# Designing a minibinder against YtcD

The surface that the binder covers on YtcD, a putative bacterial helix-turn-helix transcriptional regulator, is made of helices, neighbouring strands and a proline-rich loop. It is rich in arginine and lysine, with threonines and small nonpolar patches between them. The binder has 93 residues and four helices, and its helix 2 lies across this surface.

Target sequence: MNNLGKDDARLIDFGLSVLSPRWTSEILIDLATGPKRTTQLLKDLKGVSAKTLCQRLRKLTELGLVSRATFAEVPPRVEYSLTDSGKELTGILYALKKLGAELYKNCKTKKRLGPTQEEAELEFEQMDSVPSELTPEMSSGMPAYTMQ

Starting binder: SEDNFEYLEEFFKNNGDPEEFRRIFEGFSDYFIDRMQDYLEEDDDDDDEIPDDEYYDFLERQLDRFMNRYFGGMSSSKRSKARRMLRRFFRPD

In silico complex, binder last:
């Protein structure tokens, strides 16, 4: 019982720290369906700023979870993909989702006998928020004259 | 701000050369994110925000460099439209 658990907890803490920044899990999950261009990431990750996406992609690339490929087009095209390590981490995220769904059901069942306020909060997204088909060419119009 | 892509699609429909503007948008998105990674310091791992005026200055410099390098032969009217579209999309939240 000496120090055996300390190294395990420190490695677990490091893994959690990799996932804790906002948008990190969403990027990994989005890339799980294949390589994505910057515009696809911006579109799929509603509300992410360009600065935040840049920071997350830089960090994930440094950690060896994401790779960047540049294609010699004019202007050049850049795509991001999961590495093998990134796929492994994303698999852990899917396992967490599966467990979370079960824990949430158990919490709701217990809260039927008590309050269920957090269950009704707006932040929770259901399975129907997953698009049945992602279209990388789906683009939204931004009015050209809306600059202040 | 989550409606930016809907507005972008409307822009492409209404400007008569949607393929060229789409190519500009996609190309600049790649260019700007790539250049911003170099602009950010290595020791800003947390979510430190760039001041808005500094961000706008950087965005304007990248717009100039990108449009001149890859679309220098474009008419001044189209170039102005493209720059306004990109400014709107990449404005800080």

All structures and outcomes here are computational predictions, and none comes from an assay.

In the starting model, binder helix 2 runs from target R37 and T38 past C54 to R58. Aromatic residues from other parts of the binder flank it, resting on target L42 and P75. Each trial changes the best design so far and is compared with it. Substitutions always refer to the binder.

## The periphery and the middle of helix 2

Trial 1 makes L8K/Y55F, and predicted recognition of the target is poorer than in the starting design. Position 8, in helix 1, has no lasting target contact as either residue. In helix 3, Y55 grazes target A50, whereas F55 lies against target K51. The binder shifts, and its F90 leaves target L42. Lost nonpolar packing may be the cost, though neither substitution is tested alone.

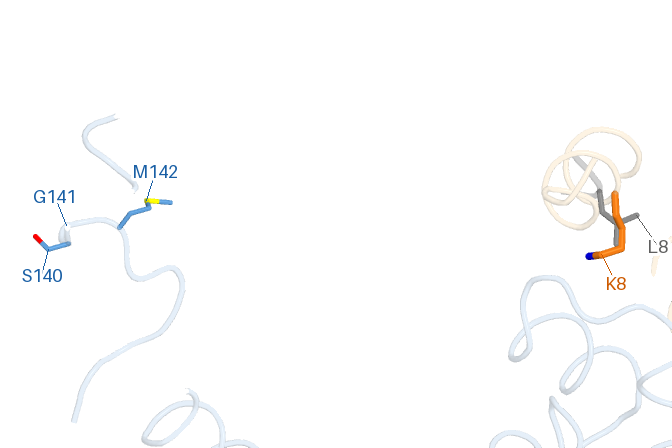
L8K near target S140, G141 and M142, with the old side chain gray, the new one orange and target residues blue. Dashes in these pictures mark polar contacts in a single prediction; the text counts only contacts that most of the models share.

Trial 2 makes I33V/R88N, and predicted affinity is about level. In helix 2, I33 touches target T38, A50 and C54; valine, one carbon smaller, keeps T38 and C54. Position 88, in helix 4, stays clear of the target. As the binder shifts, its Q37 trades a hydrogen bond to target R68 for packing on L57, so gains and losses may cancel. The starting design stays.

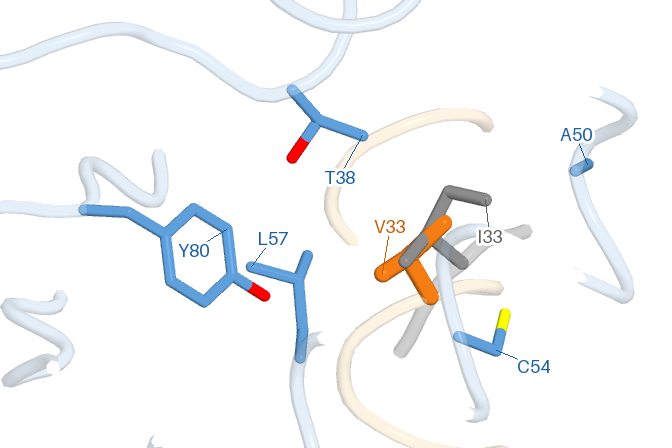
I33V among target T38, A50, C54, L57 and Y80.

Trial 3, E9Y/R23Y/D45Q, looks like a wash in the prediction and is set aside. Y9 in helix 1 only brushes target K43, and loop position 45 makes no steady contact before or after. In helix 2, Y23 reproduces the packing of R23 on target P75 and its hydrogen bond to the V74 backbone, which suggests that the positive charge is dispensable here.

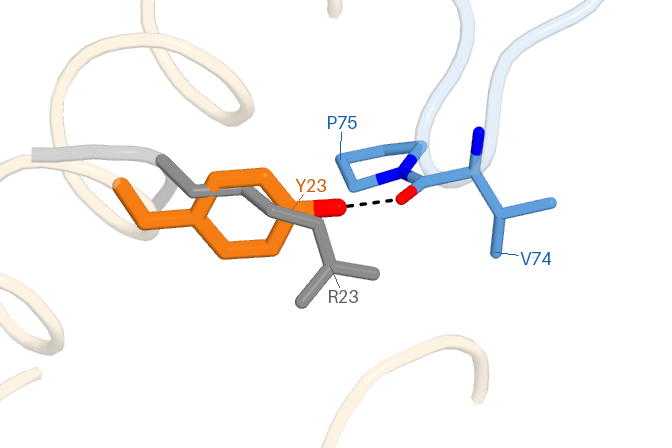
R23Y beside target V74 and P75.

Trial 4 makes I33V/D48G, and predicted affinity increases. V33 again keeps target T38 and C54. In the loop after helix 2, D48 has a backbone hydrogen bond to target K51, while G48 makes one to Q55. The binder shifts, bringing its D34 snugly against target R68 and its Q37 onto L57. Since I33V also appears in the neutral trial 2, glycine's flexibility is a plausible contributor, but it is never tested alone. Both substitutions are carried forward.

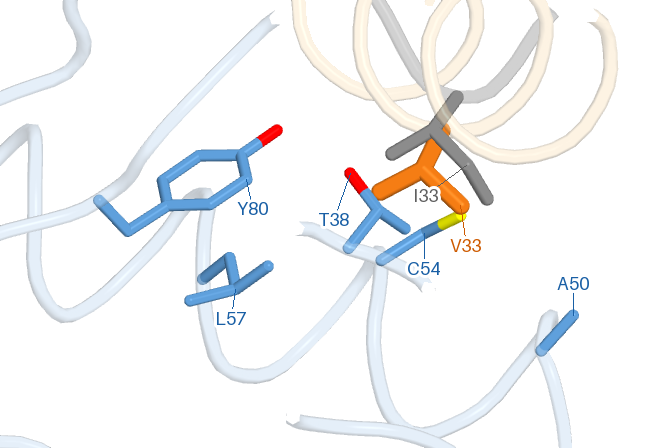
I33V with target T38, A50, C54, L57 and Y80 around it.

## Helix 2 and its loop, facing target C54 and R58

Trial 5 makes Q37M/L40I, both in helix 2, and modelled recognition matches that of the best design so far. Q37 lies against target C54, L57 and R58 and hydrogen-bonds to Y80. Methionine gives up that bond and C54, but packs against L57, R58, R68 and Y80. I40 adds target C54 to the Q55 and R58 contacts of leucine. Nonpolar packing seems to compensate for the polar bond, and the pair is not kept.

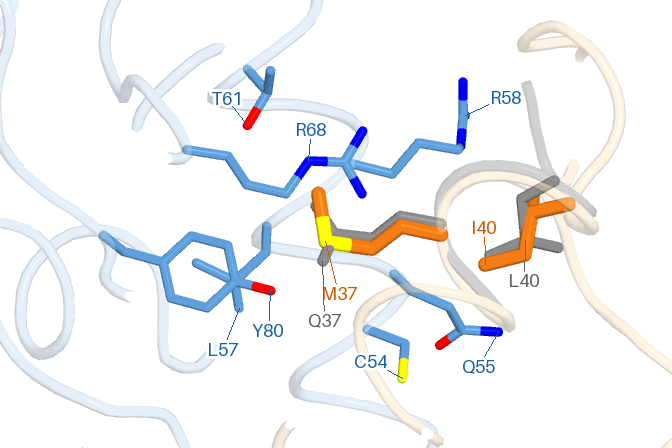
Q37M/L40I facing target C54, Q55, L57, R58, R68 and Y80.

Trial 6 makes S29H/Q37V/G48S, and predicted affinity falls sharply. In helix 2, S29 sits against target T38, but the larger histidine only grazes T39. The short, branched V37 touches target C54, R58 and R68 without reaching L57 or Y80. S48 loses the backbone bond to target Q55. The binder adopts a different pose, so these losses may be consequences as well as causes. The variant is dropped.

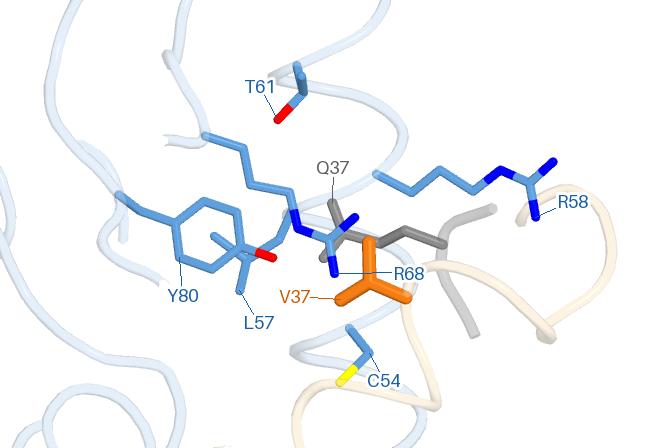
Q37V near target C54, L57, R58, R68 and Y80.

Trial 7, E26Y/D47W/F89Y, looks like a step backward in the model and is discarded. In helix 2, Y26 still covers target T39 and leans on R37, but cannot replace the salt bridge from E26 to R37. Loop residue D47 only skims target R58, whereas tryptophan reaches P21 and K59. Y89, in helix 4, stays on target L42. The shift also brings binder E42 near target E62, so charge repulsion and the lost bridge may outweigh the added packing.

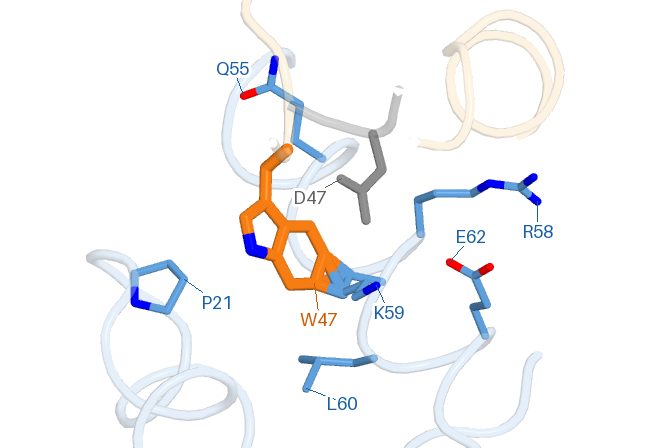
D47W near target P21, R58, K59 and E62.

Trial 8 makes F5M/Q37M, and predicted affinity is maintained. In helix 1, F5 touches target L42 and K43, while methionine retains only K43. M37 repeats its trial 5 contacts, including packing on target Y80 in place of a hydrogen bond. Both methionines appear tolerated, although opposing effects could be hidden. The trial 4 design remains in place.

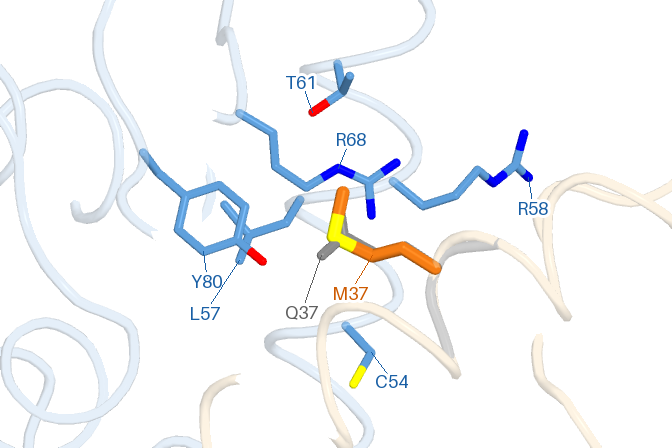
Q37M against target L57, R58, R68 and Y80.

## The surfaces around target T38 and R68

Trial 9 makes S29L/I50S/F71W, and predicted recognition is far poorer. L29 spreads from target T38 onto T39 and L42, but the binder shifts, its V33 leaves T38, and its D30 leaves target R77. In the loop, I50 packs against target K51 and forms a backbone hydrogen bond with it; serine does neither. W71, after helix 3, stays on target P75. As in trial 6, a larger residue at 29 may displace helix 2, though the lost loop anchor could matter as much. Nothing is kept.

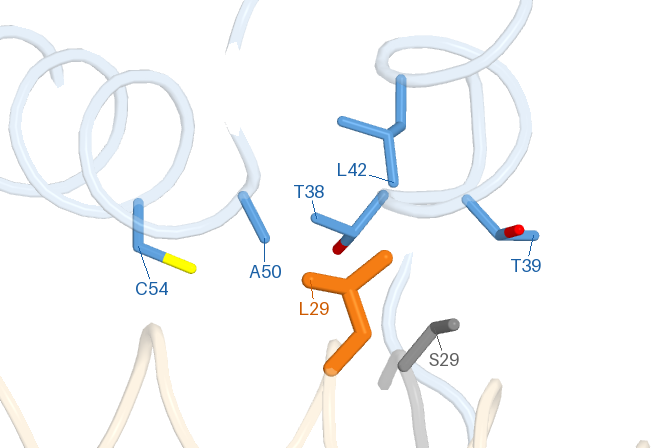
S29L beside target T38, T39 and L42.

Trial 10 makes E2S/D34E/G48A, and computed affinity is essentially flat. S2, near the N terminus, brushes target G47, where glutamate has no steady contact. In helix 2, E34 keeps the salt bridge to target R68 and gains a hydrogen bond to T70, but loses the backbone bond to R68 and the packing on V78. A48 preserves the backbone bond to target Q55, so that bond does not require glycine. The best design so far is unchanged.

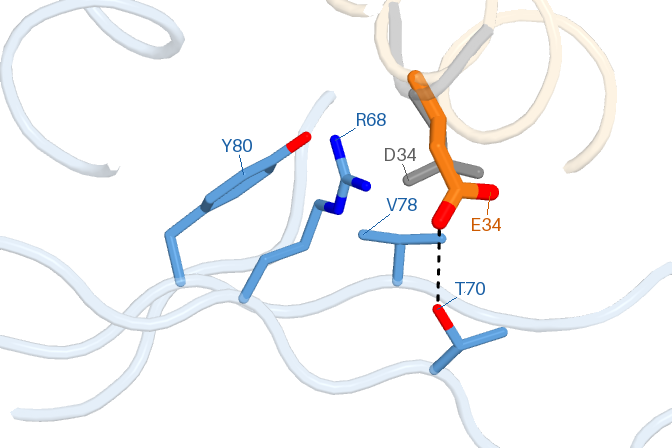
D34E near target R68, T70, V78 and Y80.

Trial 11, D34A/Q37M/D44G, looks like an improvement in the prediction. A34 gives up the salt bridge to target R68 and the contact with V78, yet keeps its packing and backbone bond with R68. M37 now lies against target C54, L57, R58 and Y80 together. Loop position 44 has no steady contact as either residue, but nearby binder D46 gains salt bridges to target R58 and K59, despite approaching E62. Glycine may let the loop rearrange, while alanine may stabilize the helix. Q37M brings no net gain in trials 5 and 8, so the credit belongs to the combination, and all three are carried forward.

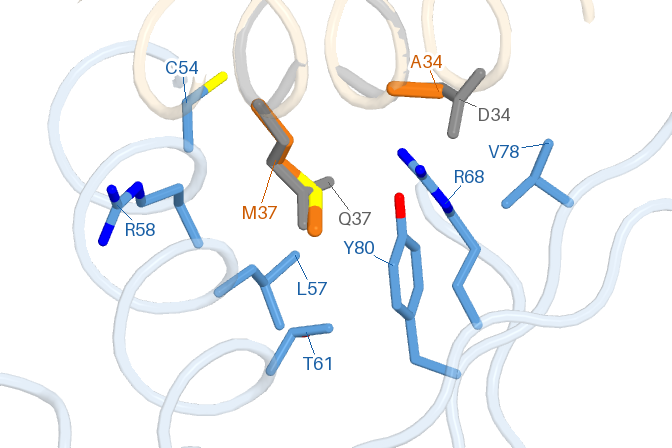
Q37M/D34A facing target C54, L57, R58, R68, V78 and Y80.

## The basic patches around target R37 and K51

Trial 12 makes F5E/D30H/D52W, and predicted affinity decreases greatly. E5 loses the phenylalanine's packing on target L42 and K43. In helix 2, H30 retains the hydrogen bonds of D30 to target T38 and the V78 backbone, but not its salt bridge to R37. In helix 3, W52 replaces a salt bridge to target K51 with packing. The binder shifts, and its D46 loses its bridges too. Weaker charge pairing and the lost aromatic contact probably both contribute, and the variant is dropped.

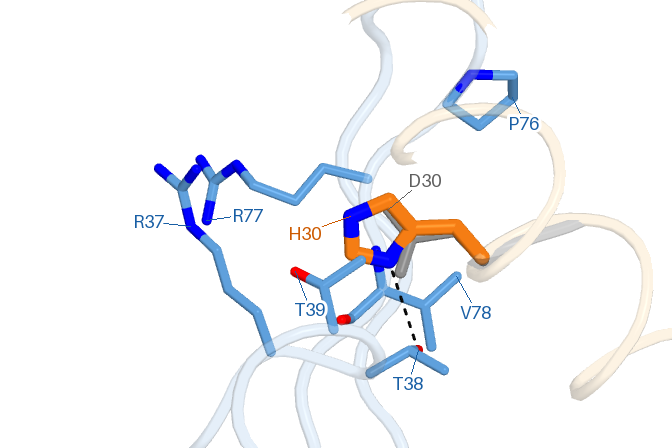
D30H among target R37, T38, R77 and V78.

Trial 13 makes E26P/E41K, and modelled recognition is poorer than in the best design so far. P26 keeps target T39 but loses the salt bridge to R37, and proline can also strain a helix. At the far end of helix 2, position 41 only grazes target R58, with lysine also brushing E62. The change at 26 is the likelier cause, and neither substitution is kept.

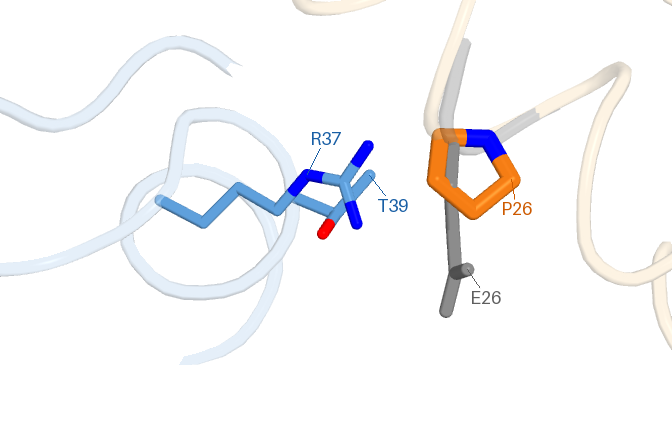
E26P beside target R37 and T39.

Trial 14 makes F25G/E26Y/E41Y, and predicted affinity is down. Glycine removes the ring that F25, in helix 2, lays on target T39. Y26 touches T39 but again lacks the bridge to target R37. Y41 packs more fully on target R58 and reaches E62, which apparently does not repay these losses. This variant is also set aside.

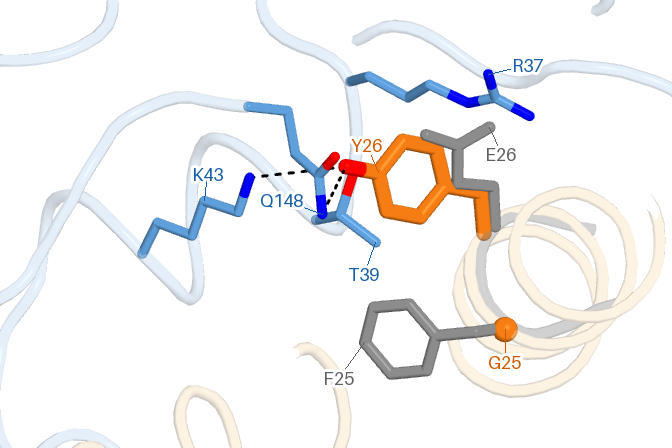
E26Y/F25G, with the old binder laid onto the new pose, near target R37, T39 and K43.

Trial 15, D3N/D30E/D46E, looks like a setback in the model and is not kept. Position 3, near the N terminus, stays out of contact. E30 retains the bridge to target R37 but loses the hydrogen bond to T38, and binder E26 loses its own bridge to R37. E46 makes neither of the aspartate's bridges to target R58 and K59. Both acids keep their charge, so side-chain length seems to matter at one or both sites.

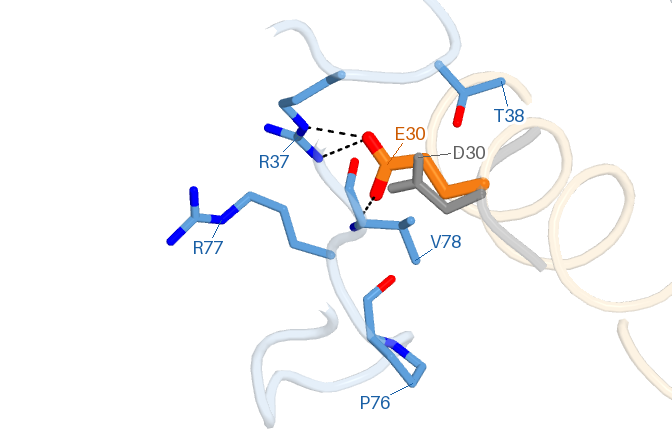
D30E near target R37, T38, R77 and V78.

Trial 16 makes F25Y/I50K, and predicted affinity decreases. Y25 rests on target T39 just as phenylalanine does. K50 loses the isoleucine's packing on target K51 and its backbone hydrogen bonds to K51 and Q55, while binder D46 lets go of target R58. Lysine beside lysine may loosen the loop, and the serine in trial 9 suggests that losing nonpolar bulk matters too. The pair is discarded.

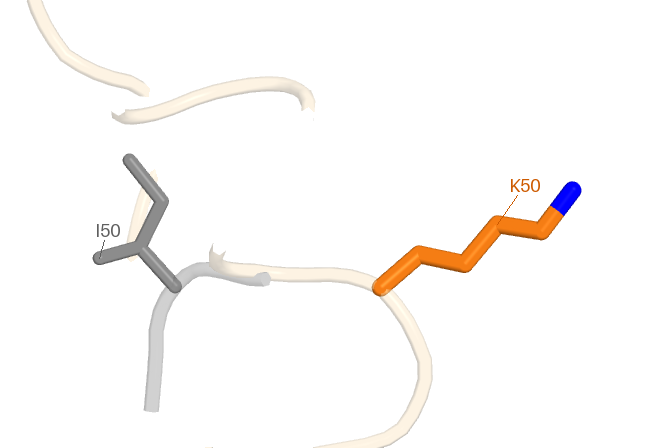
I50K, with the old binder laid onto the new pose and no target residue close enough to be drawn.

## What this target wants from a binder

The best design overall comes from trial 11 and carries I33V/D34A/Q37M/D44G/D48G. It is predicted to bind far better than the start, with a confidently modelled interface.

Final binder: SEDNFEYLEEFFKNNGDPEEFRRIFEGFSDYFVARMMDYLEEDGDDDGEIPDDEYYDFLERQLDRFMNRYFGGMSSSKRSKARRMLRRFFRPD

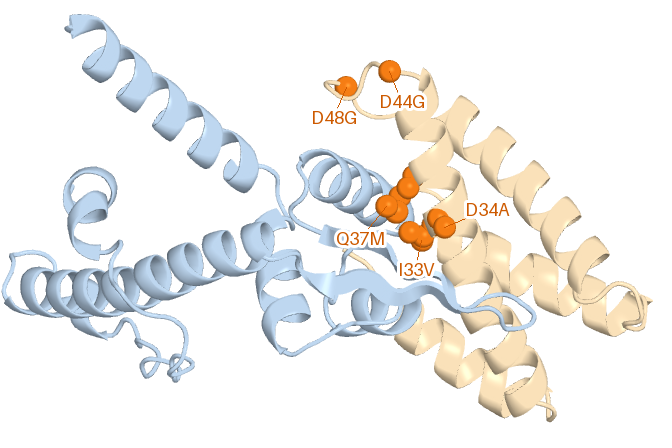
The whole final complex, with the target pale blue, the binder pale orange and side chains that differ from the start as orange spheres.

Because substitutions come in groups, the preferences at each position are inferences. The predictions favor well-placed acids facing the target's basic residues: binder E26 and D30 at R37, D46 at R58 and K59, and D52 at K51. Target R68 needs no acid at binder position 34, where alanine fits, and it pairs with binder D38 in the final model.

Between these charges, the predictions favor a small S29 against target T38, a compact V33 between T38 and C54, and a long, unbranched residue at binder position 37 that reaches target L57 and Y80. Glycines at binder positions 44 and 48 accompany the gains, while the nonpolar I50 holds the loop against target K51. At the edges, binder F5, F89 and F90 cover target L42, F25 covers T39, and F66, Y70 and F71 gather around P75.

The predictions argue against bulk at binder position 29, removing the acid at 26 or 30, lengthening the aspartates at 30 and 46, and placing a polar residue at 50. Extra aromatic packing does not appear to make up for a lost salt bridge.